# Mutating a minibinder against an EthD domain

The target, from an EthD domain-containing protein of Chloroflexota: MIRVIVAYPHESGKKFDWDYYLNTHGPLVNQHLGNRGLVKIEVDKGISAADPSQAAPFVAIAYLTFNTVEEVHKGFKAAGREIMGDIPNFTDIKPTISISEIV

The starting binder, a helical miniprotein of 92 residues: SQEELARKAFKILGYSEEQFERLIGKAYVLYYFNIDPEKNLEALKEFLFSDEEDEDLSEEEIEELLEILRKAFNKFMELMKEEEEKKKKKKQ

Structure prediction before any mutation:
């Protein structure tokens, strides 16, 4: 099993529209990847750093589970314009993306 | 505005709307995956041009499209940097 992390770093002065993200962008991702190997999506909303007085290092983290790395690559290449091109509609934060094997 | 900057990059370099439509998805992959098109180009060629729509391309056609993508992406990054500098000089 493969996990893709899409993490939006906390950046002062940058916006993150949670209503759009959950109600528009999330469904868009399912629409384009749901039949291309996407098993599930999980999303975390940042509360704080480990020090509770400090901002969370990430405003949001999405966890996309796929069966294989090839499906990740094909999915993001096939839907790159539609999915990644939608990012500016909810944030001006550039996400950090990583692809990992679940062990 | 991000896609409009990408379209502007293609236009400035004299590339067609058809070339933009063909390559914009690959440009998004370069941008969000933090891929440097000047590094490991041969490996990236196989990664970027392995889609179903690319099956009929010759080696020469792939090399041509990759050169267009490289140039347009570099210009796009210039335009994005300029927009970020404008935002920093403005208030919000």
């Amino acid at each position: 099993m493969i996990r893709v992390i899409v993490a939006y770093p906390h950046e002062s002065g940058k916006k993150f529209d949670w209503d759009y993200y959950l109600n528009t962008h999330g469904p868009l991702v399912n629409q384009h990847l749901g039949n291309r190997g996407l098993v599930k999506i999980e999303v975390d909303k940042g509360i704080s750093a480990a020090d509770p007085s400090q901002a969370a290092p990430f405003v949001a983290i999405a966890y996309l589970t796929f069966n294989t790395v090839e499906e990740v690559h094909k999915g993001f290449k096939a839907a790159g314009r539609e999915i990644m091109g939608d990012i500016p509609n909810f944030t001006d934060i550039k996400p950090t993306i990583s692809i990992s094997e679940i062990v | 505005s991000q896609e409009e900057l990408a379209r502007k990059a293609f236009k400035i370099l004299g590339y067609s709307e058809e070339q933009f439509e063909r390559l914009i998805g690959k440009a998004y992959v370069l941008y969000y995956f933090n891929i440097d098109p000047e590094k490991n180009l041969e490996a990236l060629k196989e990664f970027l041009f392995s889609d179903e729509e690319d099956e009929d391309l010759s080696e020469e056609e792939i090399e041509e499209l990759l050169e267009i993508l490289r140039k347009a992406f570099n210009k796009f990054m210039e335009l994005m940097k300029e927009e970020e500098e404008k935002k920093k000089k403005k208030k919000q």

The site is a helical stretch of the target with an adjoining loop and strand. Target Phe76, Met84, Ile87, Pro95 and Ile97 offer a hydrophobic surface, bordered by His73 and the basic Lys77, Arg81 and Lys94. The binder lays helix 2 across it, with helices 1 and 3 adding contacts. All structures and binding effects described here are calculated, and none has been measured. Each design is made from, and compared with, the best so far, called the reference.

## 1. Ile24Asp + Tyr28Glu + Tyr32Leu

All three positions lie on binder helix 2. Ile24 rests against target Arg81, Tyr28 covers target Gly80, Arg81, Met84 and Gly85, and Tyr32 meets target Met84, Ile87, Lys94 and Pro95. Predicted affinity decreases sharply, and no reliable complex emerges. Losing so much nonpolar surface while adding two carboxylates is the likely cause.

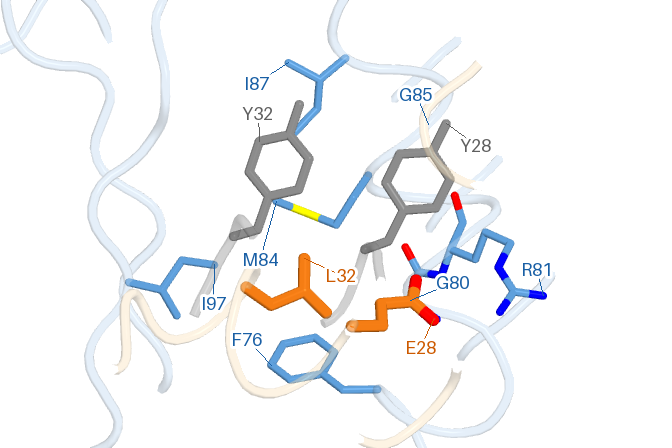
Tyr32Leu and Tyr28Glu, with old side chains in gray, new ones in orange, and target residues including Arg81, Met84 and Ile87 in blue. Throughout, dashed lines are the polar contacts of just the one model drawn; the text follows the consensus of the predictions, so the two can differ.

## 2. Glu3Trp + Tyr32Leu + Phe47Trp

Binder Glu3 forms a salt bridge with target Arg81, Tyr32 sits on the hydrophobic patch, and Phe47 lies against target His73 and Lys77. The calculation strongly disfavors this design and cannot place it with confidence. Tyr32Leu, shared with design 1, is a suspect, although either bulky tryptophan could also be responsible.

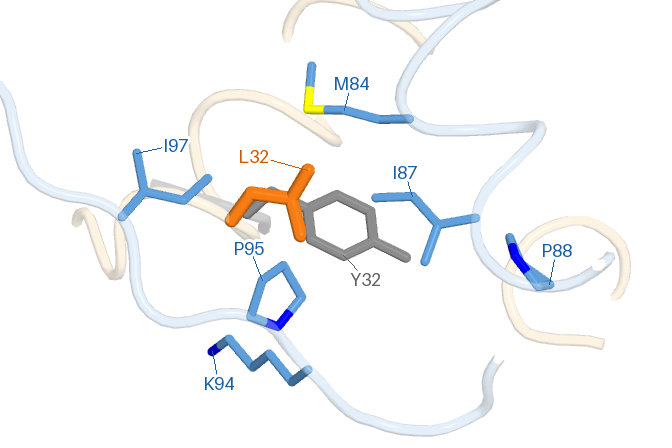
Tyr32Leu beside target Met84, Ile87, Lys94 and Pro95.

## 3. Glu3Asp + Phe47Asp

The binder's partner for target Arg81 is shortened, and its ring against target His73 and Lys77 becomes an acid. The pair is predicted to impair binding. Asp3 keeps the salt bridge and Asp47 the backbone hydrogen bond to target Lys77, but the ring's packing disappears, and binder Tyr28 loses target Met84. Lost packing probably explains the cost.

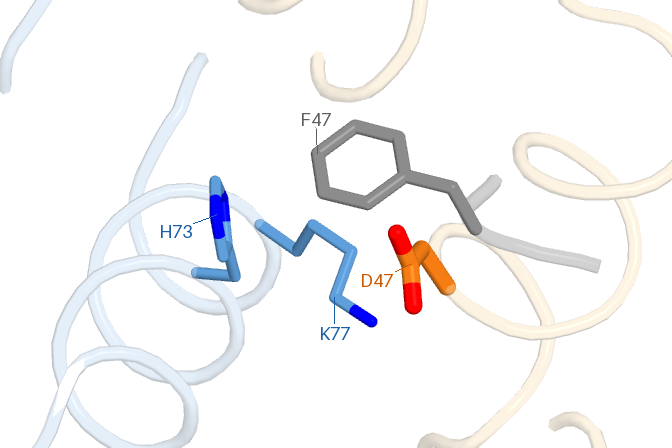
Phe47Asp next to target His73 and Lys77.

## 4. Glu21Tyr + Val29Ala + Asn34Gln

On binder helix 2, Glu21 pairs with target Arg81 and Val29 touches target Lys77. In the following loop, Asn34 hydrogen-bonds to target Lys94. Predicted affinity decreases greatly, leaving no trustworthy pose to inspect. Each mutation could disturb an existing contact, and their effects cannot be separated.

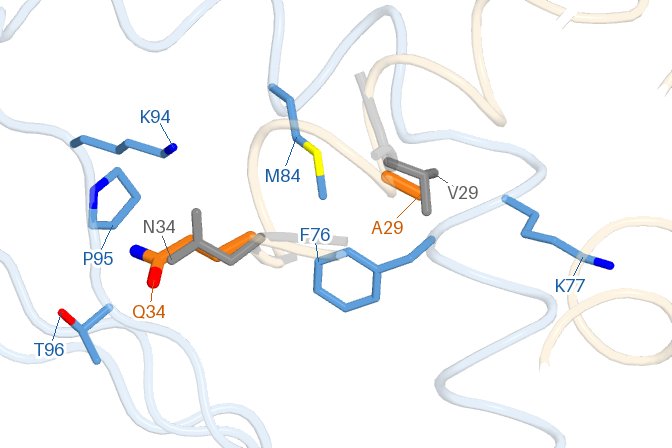
Asn34Gln and Val29Ala with target Phe76, Lys77, Met84 and Lys94.

## 5. Gln19Glu + Lys81Glu

Neither Gln19 on binder helix 2 nor Lys81 on binder helix 4 has a lasting contact with the target. Predicted affinity is essentially unchanged, so the starting design remains the reference. Both glutamates stay off the interface, though binder Val29 picks up target Met84. Extra negative charge at these positions seems to offer little, even against a basic site.

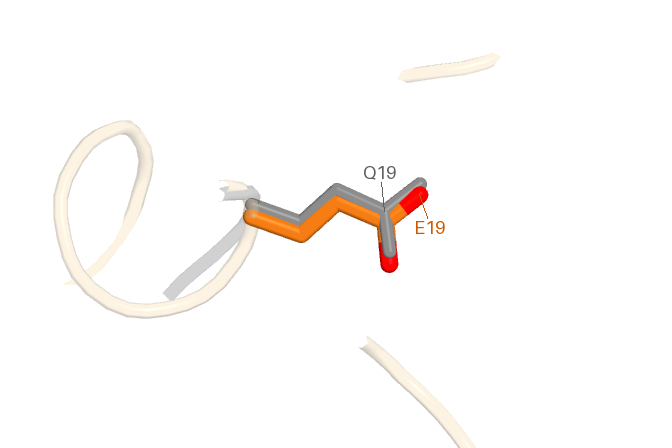
Gln19Glu, with no target residue near enough to draw.

## 6. Phe33Tyr + Ala72Ser

Binder Phe33, at the end of helix 2, nestles against target Phe76, Met84 and Ile97, while binder Ala72 on helix 4 is outside the interface. Predicted affinity increases, and this becomes the reference. Tyr33 keeps target Phe76 and Met84, gives up Ile97, and both touches and hydrogen-bonds to His73. Since Ser72 contacts nothing on the target, the likelier explanation is the tyrosine hydroxyl finding a polar partner at the patch's edge.

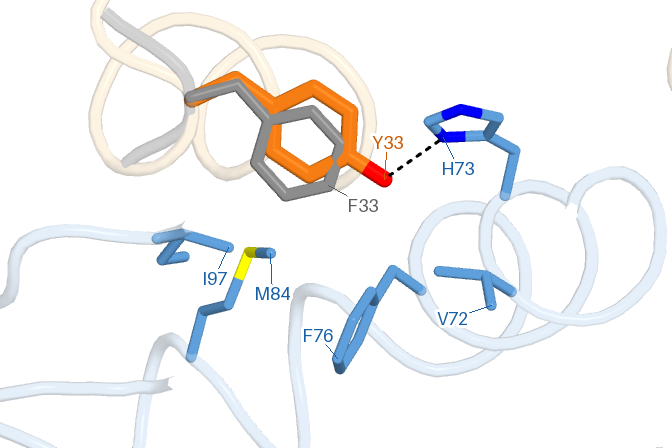
Phe33Tyr among target His73, Phe76, Met84 and Ile97.

## 7. Tyr28Leu + Asp51Lys

Binder Tyr28 lies over target Gly80, Arg81, Met84 and Gly85, and Asp51 on binder helix 3 forms a salt bridge with target Lys77. The calculation disfavors the combination. Leu28 only grazes that surface, Lys51 finds no partner, and binder Ser50 loses its hydrogen bond to target Lys77. Glycines leave a flat helical face that probably suits a ring better than a leucine, and the charge reversal may add repulsion.

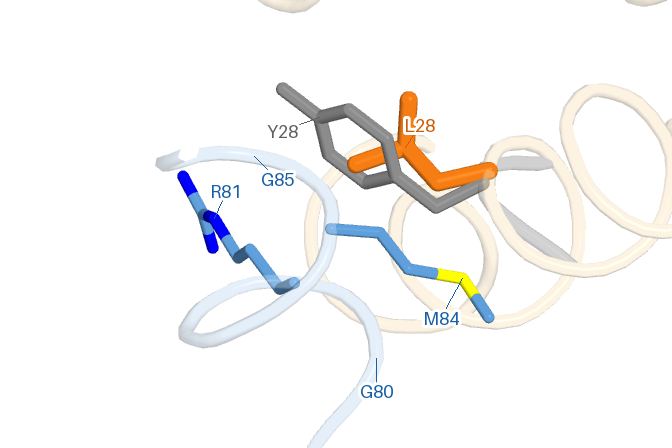
Tyr28Leu over target Gly80, Arg81, Met84 and Gly85.

## 8. Gly25Ser + Asp54Glu

Gly25 on binder helix 2 and Asp54 on helix 3 make no persistent target contacts. The mutations are predicted to improve binding, and both are carried forward. Ser25 fits against target Gly80 and hydrogen-bonds to the backbone of target Arg81, while Glu54 remains free. Binder Val29 gains target Phe76 and Met84, and binder Glu52 pairs with target Lys74, although binder Ser50 releases target Lys77. Serine plausibly fills a small gap where the target's backbone is accessible.

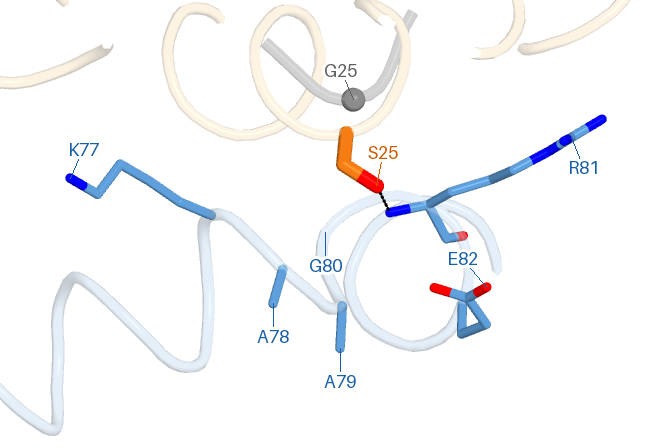
Gly25Ser facing the target segment from Lys77 to Glu82.

## 9. Asp51Glu + Lys86Arg

Binder Asp51, paired with target Lys77, grows by one methylene, and Lys86 on binder helix 4 has no target partner. There is a large decrease in predicted affinity. Neither new residue holds a contact, and binder Phe47 no longer leans on target Lys77. A looser grip on that lysine appears to be the problem.

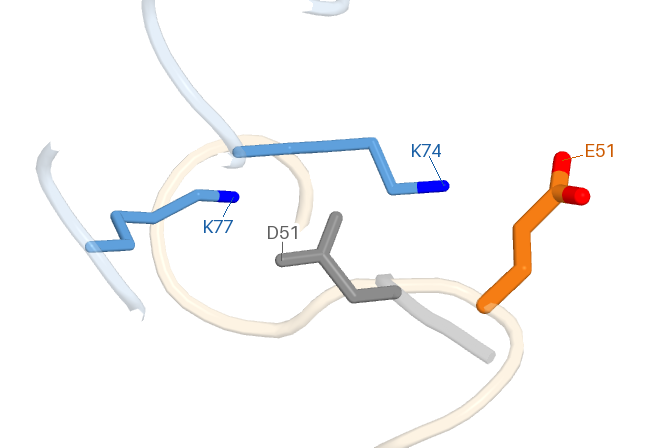
Asp51Glu near target Lys74 and Lys77.

## 10. Asp51Glu + Glu78Lys

The same mutation opposite target Lys77 now accompanies a charge reversal at binder Glu78, a noncontacting position on helix 4. This design is strongly disfavored by the calculation. Neither new side chain engages the target, and binder Ser25, Val29 and Phe47 lose their packing against target Gly80, Met84 and Lys77, respectively. Such scattered losses suggest that the binder sits slightly differently.

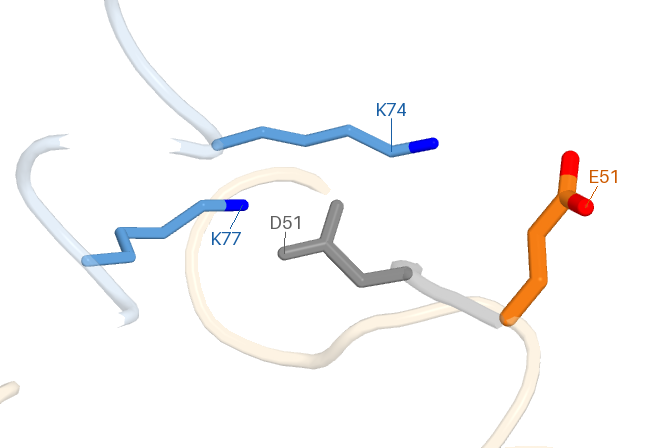
Asp51Glu with target Lys74 and Lys77 alongside.

## 11. Glu3Phe + Phe20Pro + Leu48Phe

Binder Glu3 lies along target Arg81 and pairs with its charge. Binder Phe20 just brushes that arginine, as Leu48 does target Lys77. The set is predicted to impair binding severely. Phe3 keeps the packing without the salt bridge, Phe48 settles against target Lys77, and Pro20 makes no contact. Proline may distort helix 2, compounding the lost charge pair.

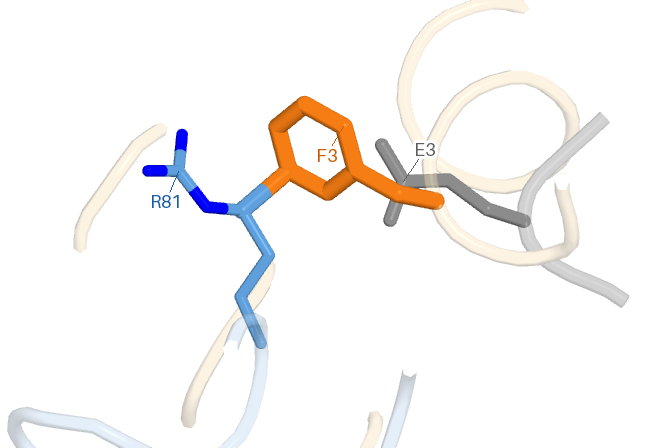
Glu3Phe beside target Arg81.

## 12. Tyr32Phe + Tyr33Met + Asp51Asn

Binder Tyr32 spans the patch from target Met84 to Lys94, Tyr33 hydrogen-bonds to target His73, and Asp51 pairs with target Lys77. Predicted affinity decreases steeply. Phe32 and Met33 retain hydrophobic contacts but let go of target Lys94 and His73, and Asn51 is unpaired. Binder Ser25, Val29 and Phe47 also lose some packing. The nonpolar patch seems to need support from polar contacts around its rim.

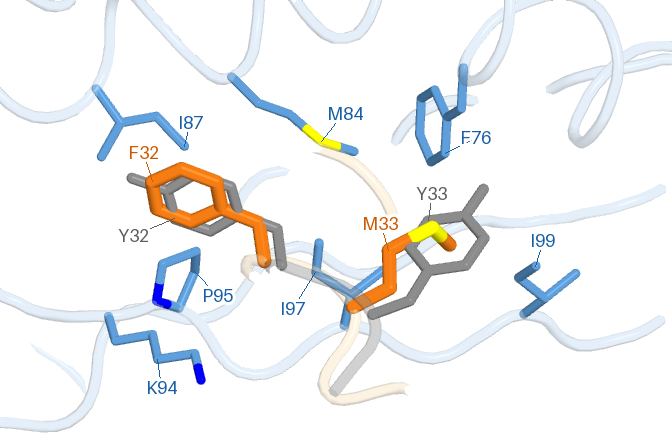
Tyr32Phe and Tyr33Met against target Phe76, Met84, Ile87, Lys94 and Pro95.

## 13. Lys8Gln + Asp51Glu

Lys8 on binder helix 1 is off the interface, and Asp51 bridges to target Lys77. The calculation disfavors this design. Gln8 makes no contact, and here Glu51 preserves the salt bridge, but binder Glu52 loses its own with target Lys74. That loss may contribute, though the contacts offer no firm explanation.

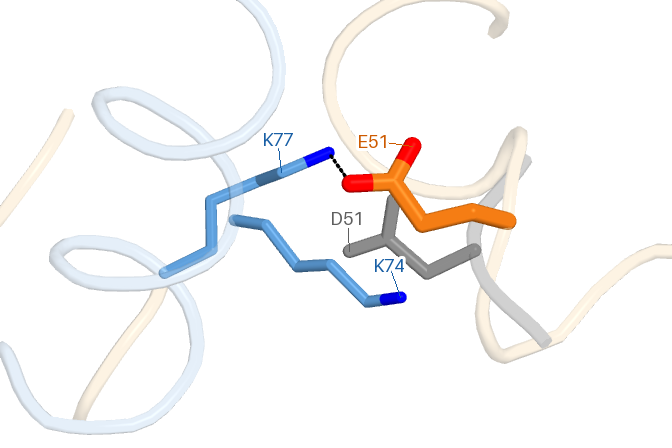
Asp51Glu opposite target Lys74 and Lys77.

## 14. Ile24Tyr + Leu48Asp + Lys91Leu

Binder Ile24 rests on target Arg81, Leu48 skims target Lys77, and Lys91, near the binder's C terminus, has no partner. Predicted binding is greatly impaired, with no dependable docking geometry. Tyrosine might crowd the interface, or aspartate might unsettle helix 3, but both ideas are conjecture.

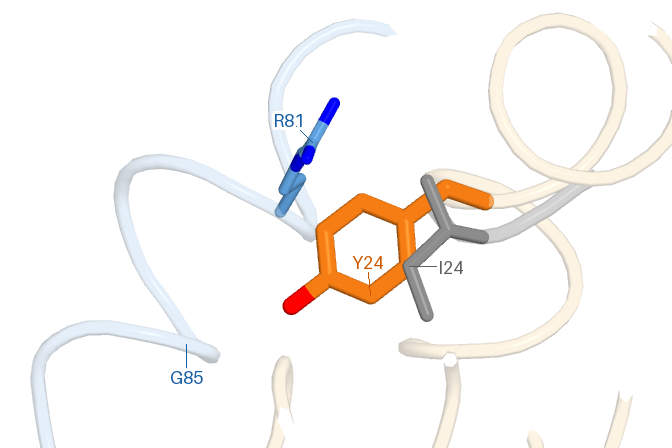
Ile24Tyr, overlaid on the reference pose, with target Arg81 and Gly85.

## 15. Glu21Asp + Asn34Ile

Binder Glu21 pairs with target Arg81, and Asn34 hydrogen-bonds to target Lys94. The design is heavily disfavored by the calculation, and its placement is uncertain. An isoleucine side chain cannot make that hydrogen bond, and aspartate may fall short of the arginine. Design 4 changes both positions with a similar result, suggesting that at least one matters.

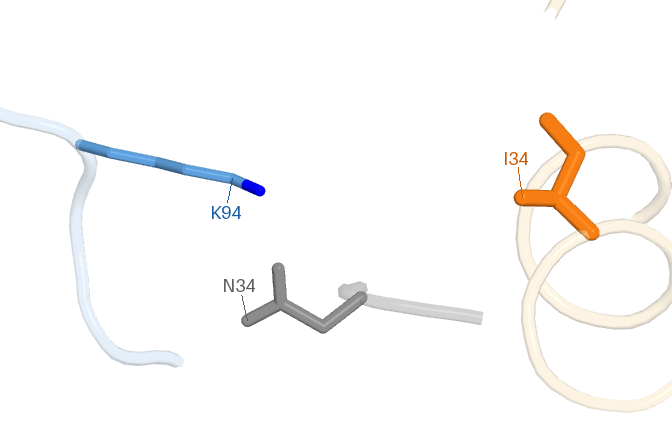
Asn34Ile, superposed on the reference pose, beside target Lys94.

## 16. Ala27Leu + Ser50Lys + Asp51Glu

In the reference, Ala27 on binder helix 2 and Ser50 on helix 3 have no stable target contact, while Asp51 pairs with target Lys77. Predicted affinity increases, and all three mutations enter the reference. Glu51 keeps the salt bridge, and binder Ser25 adds a hydrogen bond to the backbone of target Gly80, although binder Glu52 loses target Lys74. Leu27 and Lys50 do not steadily touch the target. Given designs 9, 10 and 13, they may act indirectly, seating the helices so that the longer acid fits.

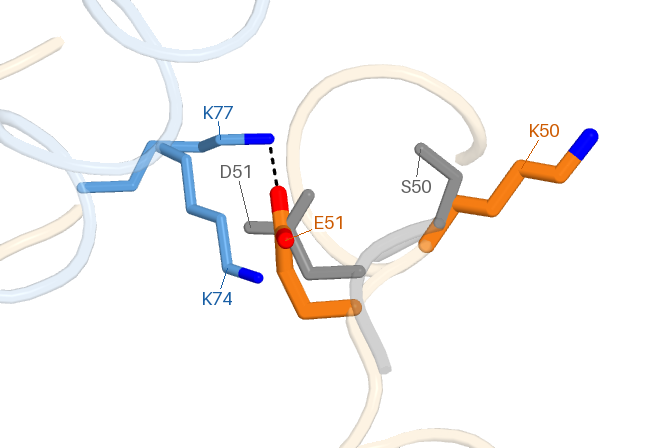
Asp51Glu and Ser50Lys near target Lys74 and Lys77.

## 17. Glu63Asp + Leu66Phe + Lys91Asn

All three residues belong to binder helix 4, and none maintains contact with the target. The design is favored by the calculation and becomes the reference. The new residues also stay off the interface, so contacts do not explain the gain. Phe66 might alter the binder's internal packing.

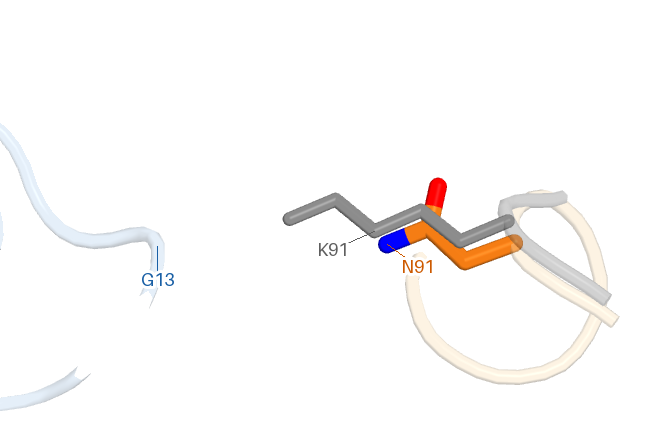
Lys91Asn with target Gly13.

## 18. Ile24Val + Tyr33Phe + Glu51Asp

Binder Ile24 touches target Arg81, Tyr33 hydrogen-bonds to target His73, and Glu51 lies against target Lys74 while pairing with Lys77. Predicted affinity decreases, and the reference stands. Val24 keeps its contact, but Phe33 trades target His73 and Met84 for Phe76 and Ile97. Asp51 loses the salt bridge and scarcely reaches target Lys74. This agrees with the role inferred for the hydroxyl in design 6, without isolating it.

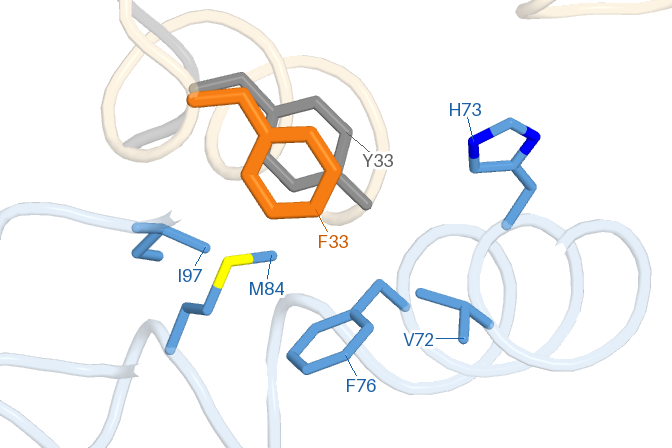
Tyr33Phe among target His73, Phe76, Met84 and Ile97.

## The final design and what the target wants

Design 17 is the best overall, with predicted binding far better than the start. It carries Gly25Ser + Ala27Leu + Phe33Tyr + Ser50Lys + Asp51Glu + Asp54Glu + Glu63Asp + Leu66Phe + Ala72Ser + Lys91Asn.

Its sequence: SQEELARKAFKILGYSEEQFERLISKLYVLYYYNIDPEKNLEALKEFLFKEEEEEDLSEEEIDELFEILRKSFNKFMELMKEEEEKKKKKNQ

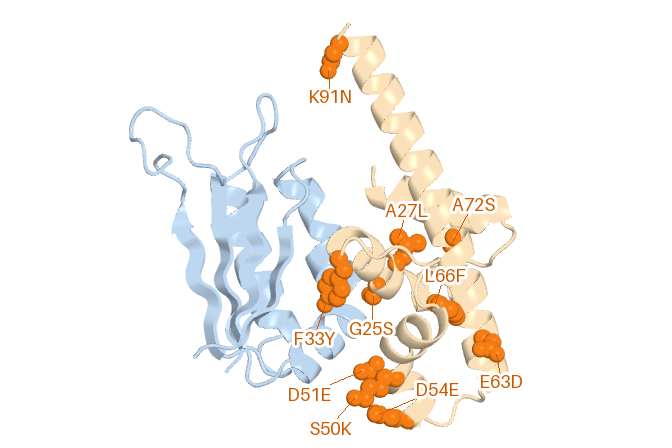
The final complex, with the target in pale blue, the binder in pale orange, and side chains that differ from the start as orange spheres.

The predictions favor an aromatic face on binder helix 2: Tyr28 over target Gly80 and Gly85, Tyr32 on the patch around target Met84 and Ile87, and Tyr33 offering its hydroxyl to target His73. Binder Ile24 and Val29 supply smaller hydrophobic contacts, while the small, polar Ser25 reaches the target backbone.

Around this core, the favored designs meet target Arg81 with an acid at binder position 3, target Lys94 with binder Asn34, and target Lys77 with binder Phe47 and an acid at position 51. Whether aspartate or glutamate serves better at 51 depends on the accompanying mutations. In the final model, binder Lys50 also pairs with target Glu70, while binder Glu21 no longer holds a steady contact.

The calculations disfavor designs that replace interface rings with aliphatic or acidic side chains, remove the acids facing the basic rim, or put proline in helix 2. Because every design combines mutations, these preferences are firmer as a pattern than for any single residue: keep the aromatic core, and give the target's rim and exposed backbone polar partners within reach.